# A nanobody against a Flavobacteriales thioredoxin

How does a binder grip a surface made mostly of loops and helix, where a greasy tryptophan sits among asparagines, lysines and exposed backbone? Nonpolar atoms gain from being covered, while polar ones need new partners when their water is taken away. This is the problem posed by the thiol reductase thioredoxin from Flavobacteriales.

The target sequence, possibly one domain of the protein: MFVEANADDLKTKIEEHQKVMVQYGATWCGNCKITKPKFKRFSREHEDILFIYVDAEKYPESRQLANVSNLPTFASFKNGKLVEEAQGNKIETIEQVLNAIASN

The starting nanobody: QVQLVESGGGSVQAGGSLRLSCAASGSISSFNELAWFRQAPGKGREGVAVIFNGETYYDAVKGRFTISQDNAKNTLYLQMNSLKPEDTAMYYCAAVKIPPGRKDQGYGARDFYWGQGTQVTVSS

Co-folded model of the target and the binder:
């Protein structure tokens, strides 16, 4: 399931869902526009994981749940806790972060 | 060292048009990204229009603004049509140049070169 955040509520989402996968972006982030469709495609392969796109400039409380120094940043959460994070524009970066929570 | 200088701001009534220009001291074709940002009073700076990999992207302006570049003139443009009072802001030209060793790692706001801004005021 893929959603775009429309509120600064990522903390609530990671408490409500066992597994959450996040792409942090911003309107100015060109690389984020390349990675977003790839991120969305992975959501179709992992129906047990909530995939969320979060604007890190608009939603500062949600940004603080990971180490978001560069964009895009990918972060995965399991049982309310950050498990893995990485920044970069390659599909392997998304896979690294996703695989940390996709296995049981 | 890169210098960016905006011009073309001013006051206009709602429904009007303005064209902003951004002159660069170096070659604008060498940047990874060219962008226009704006900052309204009491608000954070937000991205408005971006050129990245030859493609253009927009936020919050829904078909009213057009970003373009003229590499021969080292100039970035923002054509602003159908202006609304909520478009009132300081408008900034911005550019990113990322070293080859960091191309795949992403970038942050600290990697931008910024102009000093040009004021756009839209009266109702």
């Amino acid at each position: 399931m893929f959603v775009e955040a429309n509120a600064d509520d990522l903390k609530t989402k990671i408490e409500e869902h066992q597994k959450v996968m996040v792409q942090y972006g911003a309107t100015w982030c060109g690389n984020c526009k390349i990675t977003k469709p790839k991120f969305k495609r992975f959501s179709r392969e992992h129906e047990d994981i909530l995939f969320i796109y979060v604007d890190a400039e608009k939603y500062p409380e949600s940004r603080q749940l990971a180490n978001v120094s560069n964009l895009p940043t990918f972060a995965s959460f399991k049982n309310g806790k950050l498990v893995e994070e990485a920044q970069g524009n390659k599909i392997e970066t998304i896979e690294q972060v996703l695989n940390a929570i996709a296995s049981n | 060292q890169v210098q960016l200088v905006e011009s073309g701001g001013g006051s206009v009534q709602a429904g009007g048009s303005l064209r902003l220009s951004c002159a660069a001291s170096g070659s604008i074709s060498s940047f990874n990204e060219l962008a226009w940002f704006r900052q309204a009073p009491g608000k954070g700076r937000e991205g408005v229009a971006v050129i990245f990999n030859g493609e253009t992207y927009y936020d919050a302006v829904k078909g009213r603004f057009t970003i373009s570049q003229d590499n021969a003139k080292n100039t970035l443009y923002l054509q602003m049509n159908s202006l609304k009072p909520e478009d009132t802001a300081m408008y900034y030209c911005a550019a990113v140049k990322i070293p080859p060793g960091r191309k795949d790692q992403g970038y942050g706001a600290r990697d931008f070169y910024w102009g000093q801004g040009t004021q756009v005021t839209v009266s109702s």

Residues are numbered sequentially along each chain, without an antibody numbering scheme. Every structure here, and every gain, loss or lack of change, is a computational estimate rather than a measurement. Substitutions are always in the binder, and each variant is built on, and compared with, the best design so far.

## CDR3 and CDR2 around the target's Asn31

Binder Tyr107, in CDR3, lies against the target's Trp28 and Asn31 and hydrogen-bonds to the backbone of Gly30 and Leu71. What happens with Y107Q? The substitution is predicted to be severely damaging, leaving no reliable binding pose. Glutamine can form hydrogen bonds, but probably cannot reproduce the ring's shape and reach.

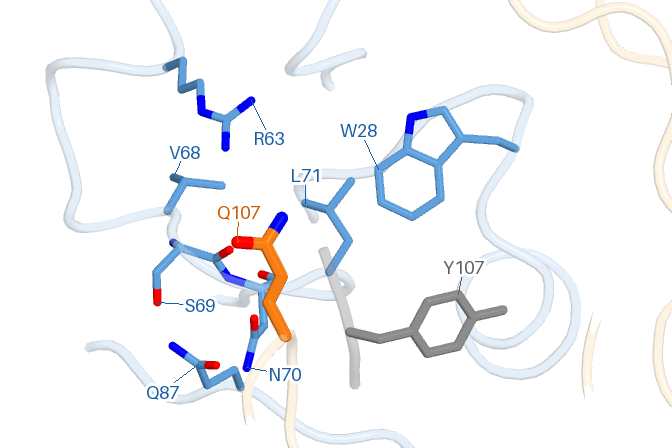
Y107Q laid onto the earlier pose near target Trp28, Asn70 and Leu71, with the old side chain gray, the new one orange and target residues blue. Each close-up shows one of several predicted models, with close polar atoms joined by dashes; the text goes by what most predictions agree on, which may be fewer bonds.

In CDR2, Phe52 covers the target's Gly30, Asn31 and Ile34, while Val96 of CDR3 makes no lasting contact. What do F52Y and V96L do together? They are predicted to be advantageous, and both are kept. Tyr52 preserves the packing and adds a hydrogen bond to target Asn31, whose backbone now also bonds to binder Tyr107. The new hydroxyl is the likelier cause, although Leu96, still without steady contact, could act indirectly.

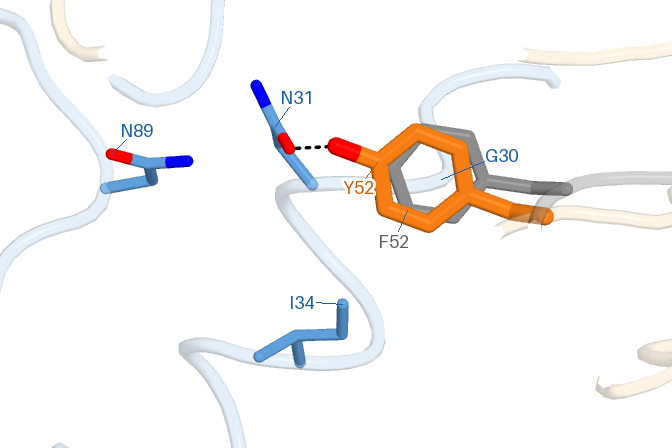
F52Y beside target Gly30, Asn31 and Ile34.

Binder Tyr107 now has that extra bond alongside its earlier contacts. How does Y107Q fare in this setting? Again it is predicted to be very harmful, and no dependable pose emerges. The neighboring Tyr52 evidently cannot compensate.

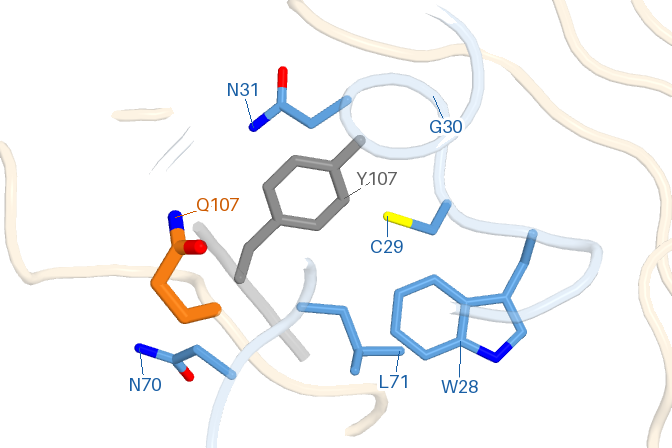
Y107Q laid onto the earlier pose near target Trp28, Gly30, Asn31 and Leu71.

## Contacts with the target's Trp28 and lysines

Glu33 of CDR1 hydrogen-bonds to the backbone of target Gly30, and Phe112 of CDR3 rests on target Trp28. What follows from E33S with F112V? The pair is predicted to be highly damaging, and the complex cannot be placed with confidence. Both side chains shrink, so either could fall short of its partner.

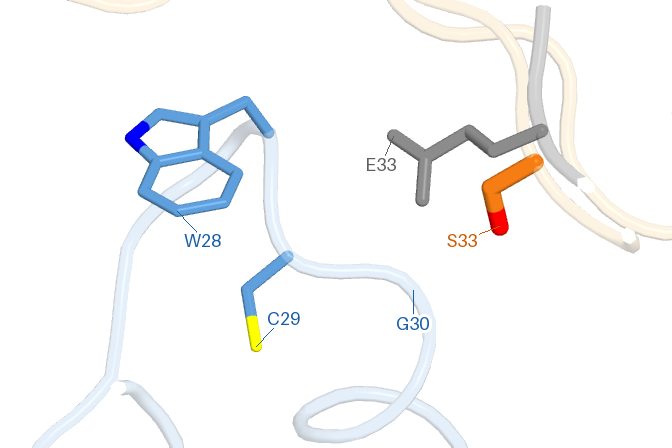
E33S near target Trp28, Cys29 and Gly30.

Binder Tyr57 lies along the target's Lys33, while Asp104 packs against target Lys90 and forms a salt bridge with it. What about Y57W and D104W? This variant is predicted to be very harmful, with no credible pose. Two bulky indoles arrive and a charge pair disappears, and the blame cannot be divided.

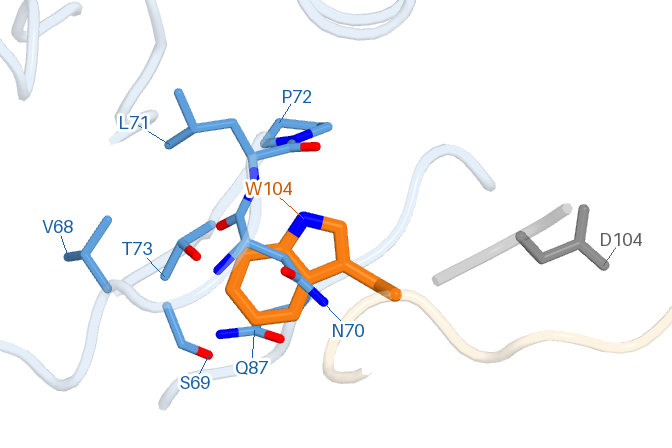
D104W laid onto the earlier pose near target Ser69, Asn70, Leu71 and Gln87.

Binder Asn53 grazes target Ile34, Asp104 pairs with Lys90, and Gly106 sits lightly against the target's Asn31, Asn70, Leu71 and Gly88. How does the site receive N53Y, D104Y and G106R? Together they are predicted to be severely damaging. The model finds no convincing arrangement, perhaps because of crowding or the loss of the acid facing Lys90.

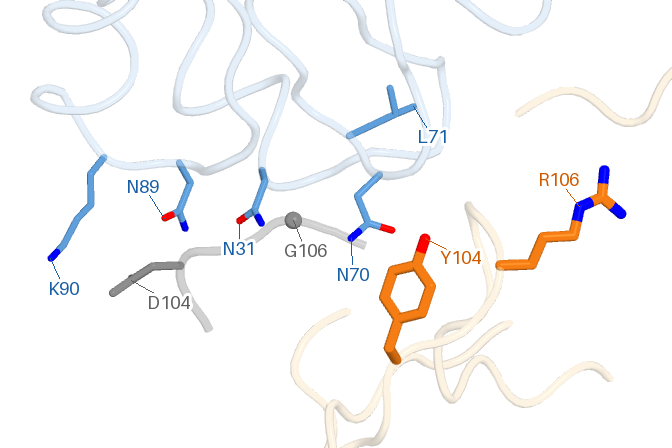
D104Y and G106R laid onto the earlier pose near target Asn31, Asn70, Leu71 and Lys90.

What does D104G alone do to the binder position that pairs with target Lys90? It is predicted to be harmful. Gly104 makes a backbone hydrogen bond with target Asn89, and binder Gly108 gains one to Asn70, but the salt bridge and packing on Lys90 are gone. The acidic side chain seems worth more than these replacements.

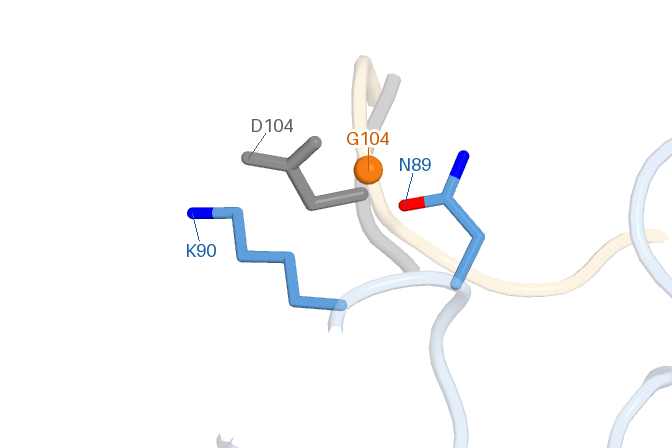
D104G beside target Asn89 and Lys90.

Binder Phe112 presses on the target's Trp28, so what comes of F112L by itself? The prediction is that it is highly damaging, with no trustworthy pose remaining. Leucine is hydrophobic too, which suggests that the flat ring's fit matters beyond greasiness.

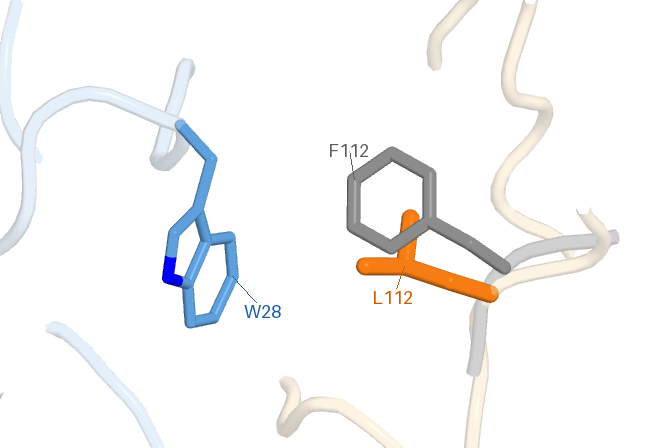
F112L beside target Trp28.

Binder Tyr57 contacts target Lys33, Asp104 contacts Lys90, and Gln105 brushes Asn70, Gln87 and Gly88. What is the effect of Y57T, D104G and Q105E? The combination is predicted to be harmful. Thr57 still reaches Lys33 and Gly104 bonds to the Asn89 backbone, but Glu105 only skims Asn31 and Gly88, without restoring the salt bridge. Binder Tyr58 takes over from Asp59 against target Thr27, and Ala109 leaves Trp28. Any of these shifts may contribute.

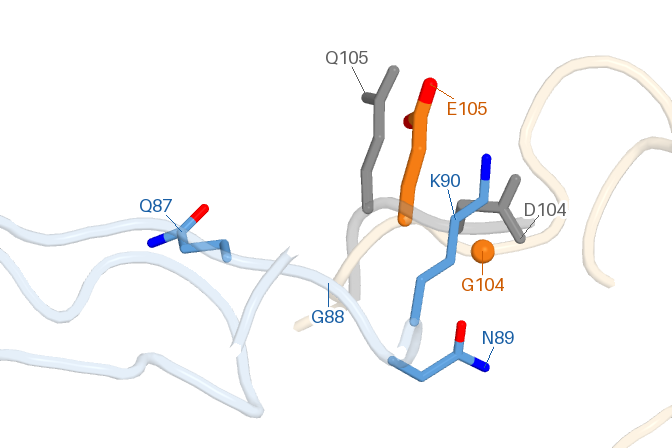
D104G and Q105E near target Gln87, Gly88, Asn89 and Lys90.

In the best design so far, Ala109 of CDR3 touches target Trp28 with its small side chain. What does A109L bring? This substitution is predicted to be helpful and is carried forward. Leu109 has the same partner, but probably covers more of the indole.

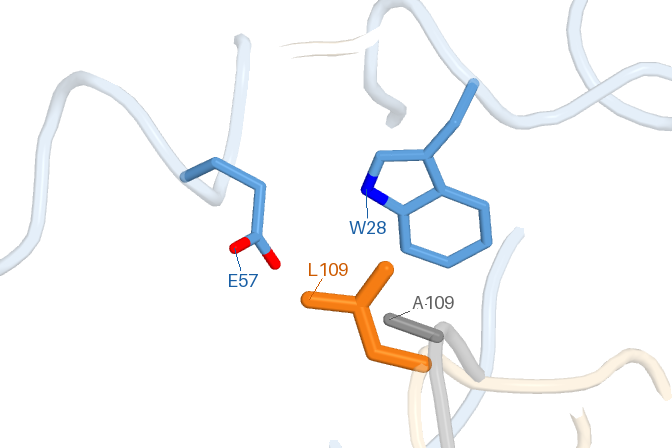
A109L near target Trp28 and Glu57.

Binder Phe112 shares that tryptophan. What happens when F112Y adds a hydroxyl? It is predicted to be severely damaging. Tyr112 keeps the packing and even hydrogen-bonds to the Trp28 backbone, and binder Gly108 gains a bond to target Asn70, while Arg110 loses its bond to target Ser69. These contacts hardly explain so large a loss; perhaps accommodating the hydroxyl displaces CDR3.

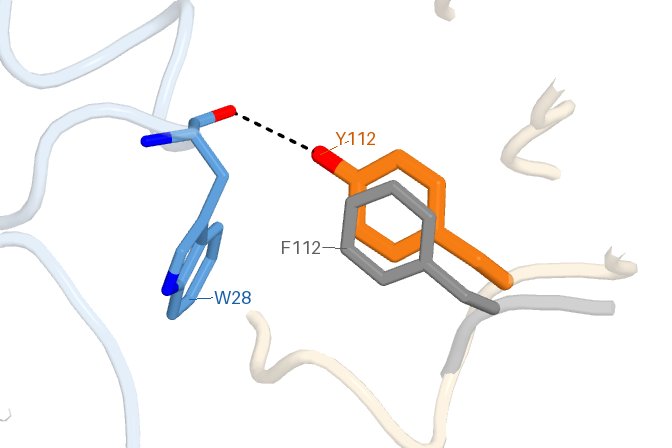
F112Y beside target Trp28.

## The target's polar loops and the neighboring CDR2

Binder Tyr52 covers the target's Gly30, Asn31 and Ile34 and hydrogen-bonds to Asn31. How does Y52L compare? It is predicted to be harmful. Leucine touches the same residues but makes no hydrogen bond, suggesting that the hydroxyl, the ring or both are useful here.

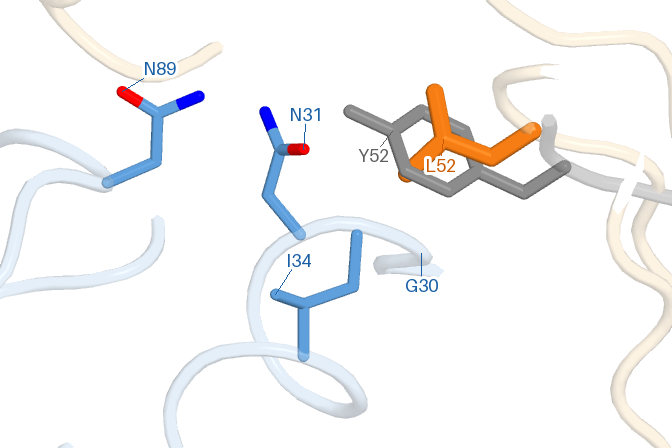
Y52L beside target Gly30, Asn31 and Ile34.

Gly108 of CDR3 only skirts the target's Trp28, Ser69 and Asn70. What does G108Q offer? The change is predicted to be damaging. Gln108 engages them no more firmly, and binder Arg110 loses its bond to the Ser69 backbone. This long amide may disturb its neighbor without finding a partner itself.

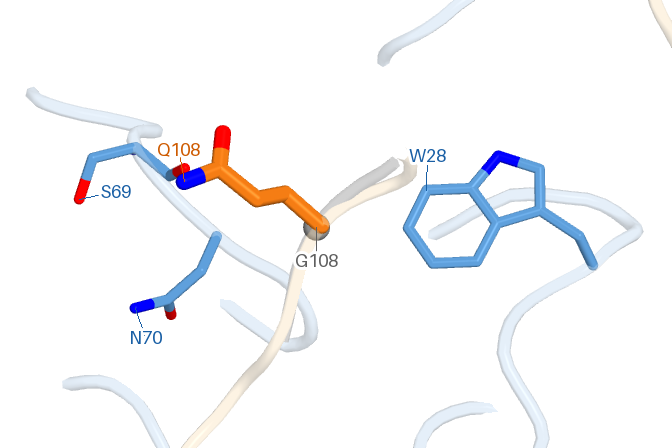
G108Q near target Trp28, Ser69 and Asn70.

Asp59 of CDR2 rests on target Thr27, and Lys103 of CDR3 lightly touches target Asn31 and Asn89. What results from D59H with K103L? The pair is predicted to be advantageous, giving a new best design so far. His59 stays on Thr27, while the backbone of Leu103 hydrogen-bonds to Asn31. Leucine may help settle the loop, though histidine's share is unknown.

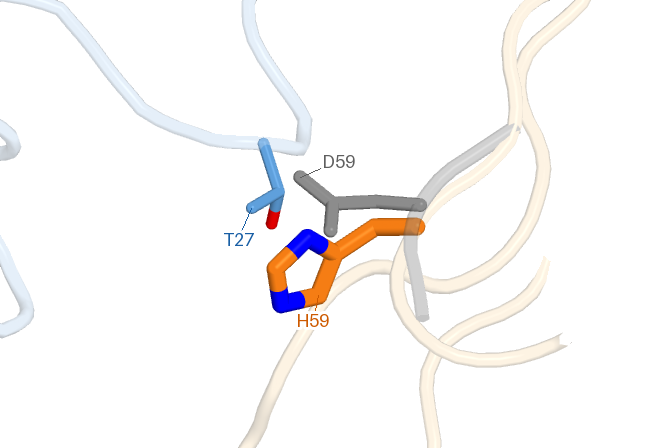
D59H beside target Thr27.

Binder Asp104 now hydrogen-bonds to target Asn89 as well as pairing with Lys90. Gly108 grazes target Trp28 and Asn70, and Arg110 bonds to Asn70 and the Ser69 backbone. What do D104E, G108N and R110N achieve? They are predicted to be helpful, and all three stay. Glu104 retains the salt bridge and the backbone bond to Asn89, and now packs against that residue. Asn108 takes over the bonds to Ser69 and Asn70, while Asn110 has no steady contact. A short amide may hold this loop more economically than a flexible arginine, but no substitution can be credited alone.

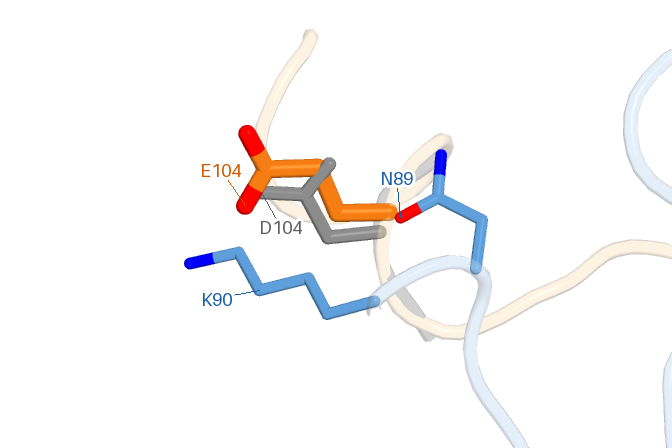
D104E beside target Asn89 and Lys90.

Binder Leu103 bonds through its backbone to target Asn31, and Asn108 holds Ser69 and Asn70. What if L103K and N108G restore the original residues? This is predicted to be very harmful. Lys103 merely brushes target Asn89, Gly108 makes only a backbone bond to Asn70, and Glu104 stops packing on Asn89. With Arg110 already replaced, the binder has probably lost its hold on Ser69 altogether.

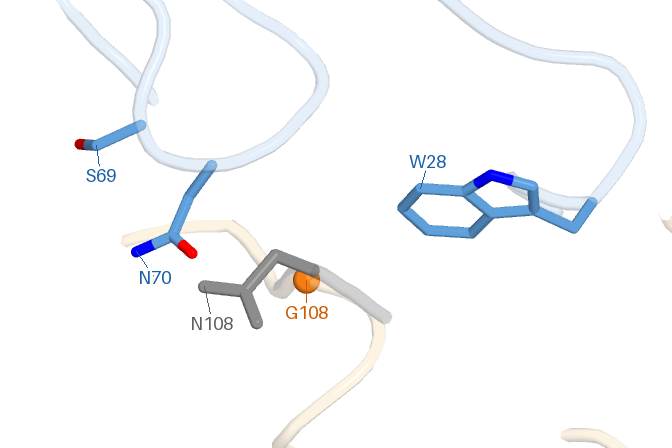
N108G near target Trp28, Ser69 and Asn70.

Consider binder Leu103 at target Asn31, Gln105 near Asn70, Gln87 and Gly88, and Tyr107 spanning Trp28, Gly30, Asn31 and Leu71. How do L103V, Q105L and Y107A fare? The variant is predicted to be damaging. Ala107 keeps Trp28 and the Leu71 backbone bond but loses Gly30 and Asn31. Val103 also loses Asn31, Leu105 remains peripheral, and binder Glu104 and Asn108 give up their respective packing on Asn89 and bond to Ser69. The thinner network likely explains the loss, yet a pose survives, so this design can dock without the ring at 107.

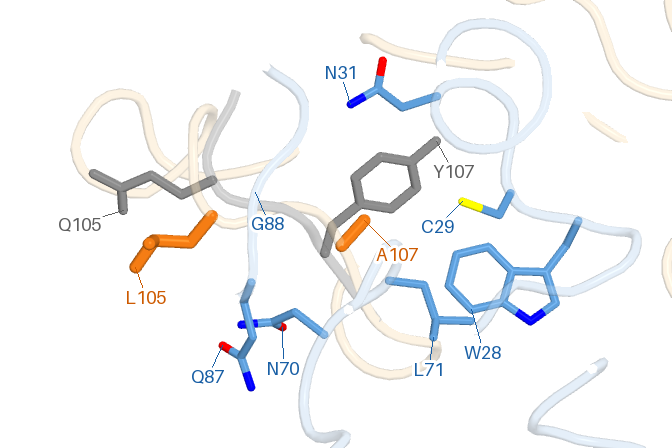
Y107A and Q105L near target Trp28, Asn31, Asn70, Leu71 and Gln87.

Binder Gln105 skims the target's Asn70, Gln87 and Gly88, while Asn108 bonds to Ser69 and Asn70. What about Q105L with N108H? These substitutions are predicted to be harmful. Leu105 keeps the same faint contacts, and His108 makes neither hydrogen bond. The imidazole may have the wrong geometry, although leucine could also contribute.

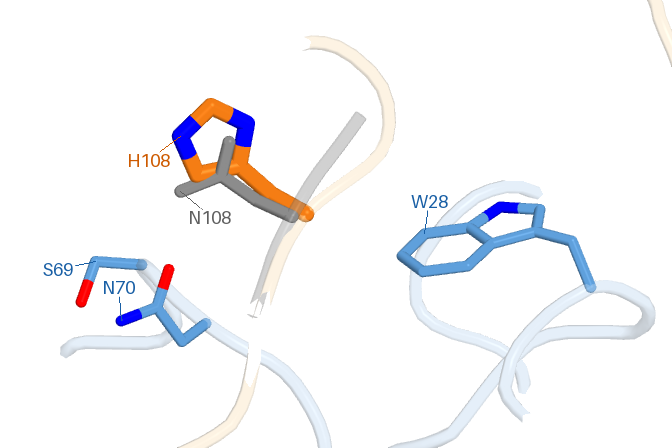
N108H near target Trp28, Ser69 and Asn70.

Binder Gly106 lies close to the target's Asn31, Asn70, Leu71 and Gly88 with little contact. What does G106D do there? It is predicted to be severely damaging. Asp106 bonds to Asn70 and packs on Asn70 and Gln87, and the binder's Gln105 backbone gains a bond to Asn31. However, Leu103 loses its bond to Asn31, and Glu104 loses its backbone bond and packing with Asn89. Glycine probably permits a loop shape that a side chain disrupts.

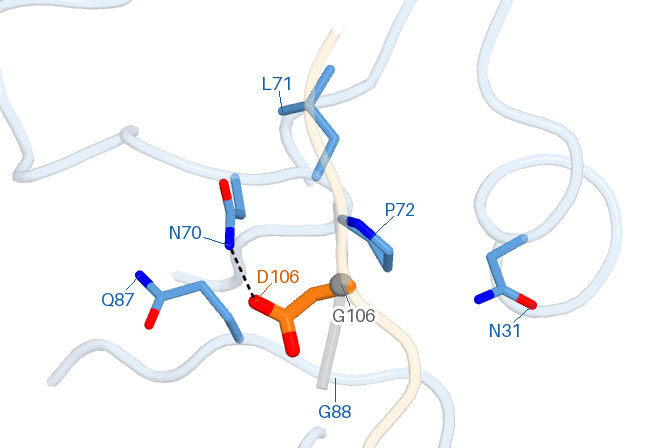
G106D near target Asn31, Asn70, Leu71 and Gln87.

## What this target wants

The best design overall carries F52Y, D59H, V96L, K103L, D104E, G108N, A109L and R110N. It is predicted to be far better than the start, with a confidently modelled interface.

Its sequence: QVQLVESGGGSVQAGGSLRLSCAASGSISSFNELAWFRQAPGKGREGVAVIYNGETYYHAVKGRFTISQDNAKNTLYLQMNSLKPEDTAMYYCAALKIPPGRLEQGYNLNDFYWGQGTQVTVSS

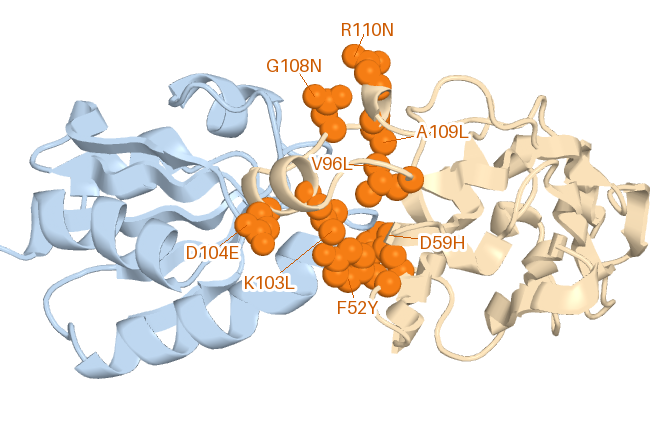
The final complex, with the target pale blue, the binder pale orange and side chains that differ from the start as orange spheres.

The predictions favor a nonpolar cradle for the target's Trp28, built from binder Phe37, Val50, Tyr107, Leu109 and Phe112. Position 112 is especially exacting, preferring phenylalanine to both leucine and tyrosine. Around target Gly30 and Asn31, they favor tyrosines at binder positions 52 and 107, which pack and hydrogen-bond at once.

At the edges, the favored design has an acid at 104 facing target Lys90 and a short amide at 108 for Ser69 and Asn70, with Leu103 and Gly106 apparently supporting the loop's shape. Binder Glu33 bonds to target Gly30, Tyr57 covers Lys33, and Gly47 and His59 meet Thr27, though none of these is tested alone.

The predictions argue against removing the acid at 104, putting glutamine at 107, adding a side chain at 106 or enlarging 108 beyond asparagine. A new hydrogen bond appears worthwhile only when the surrounding fit survives it.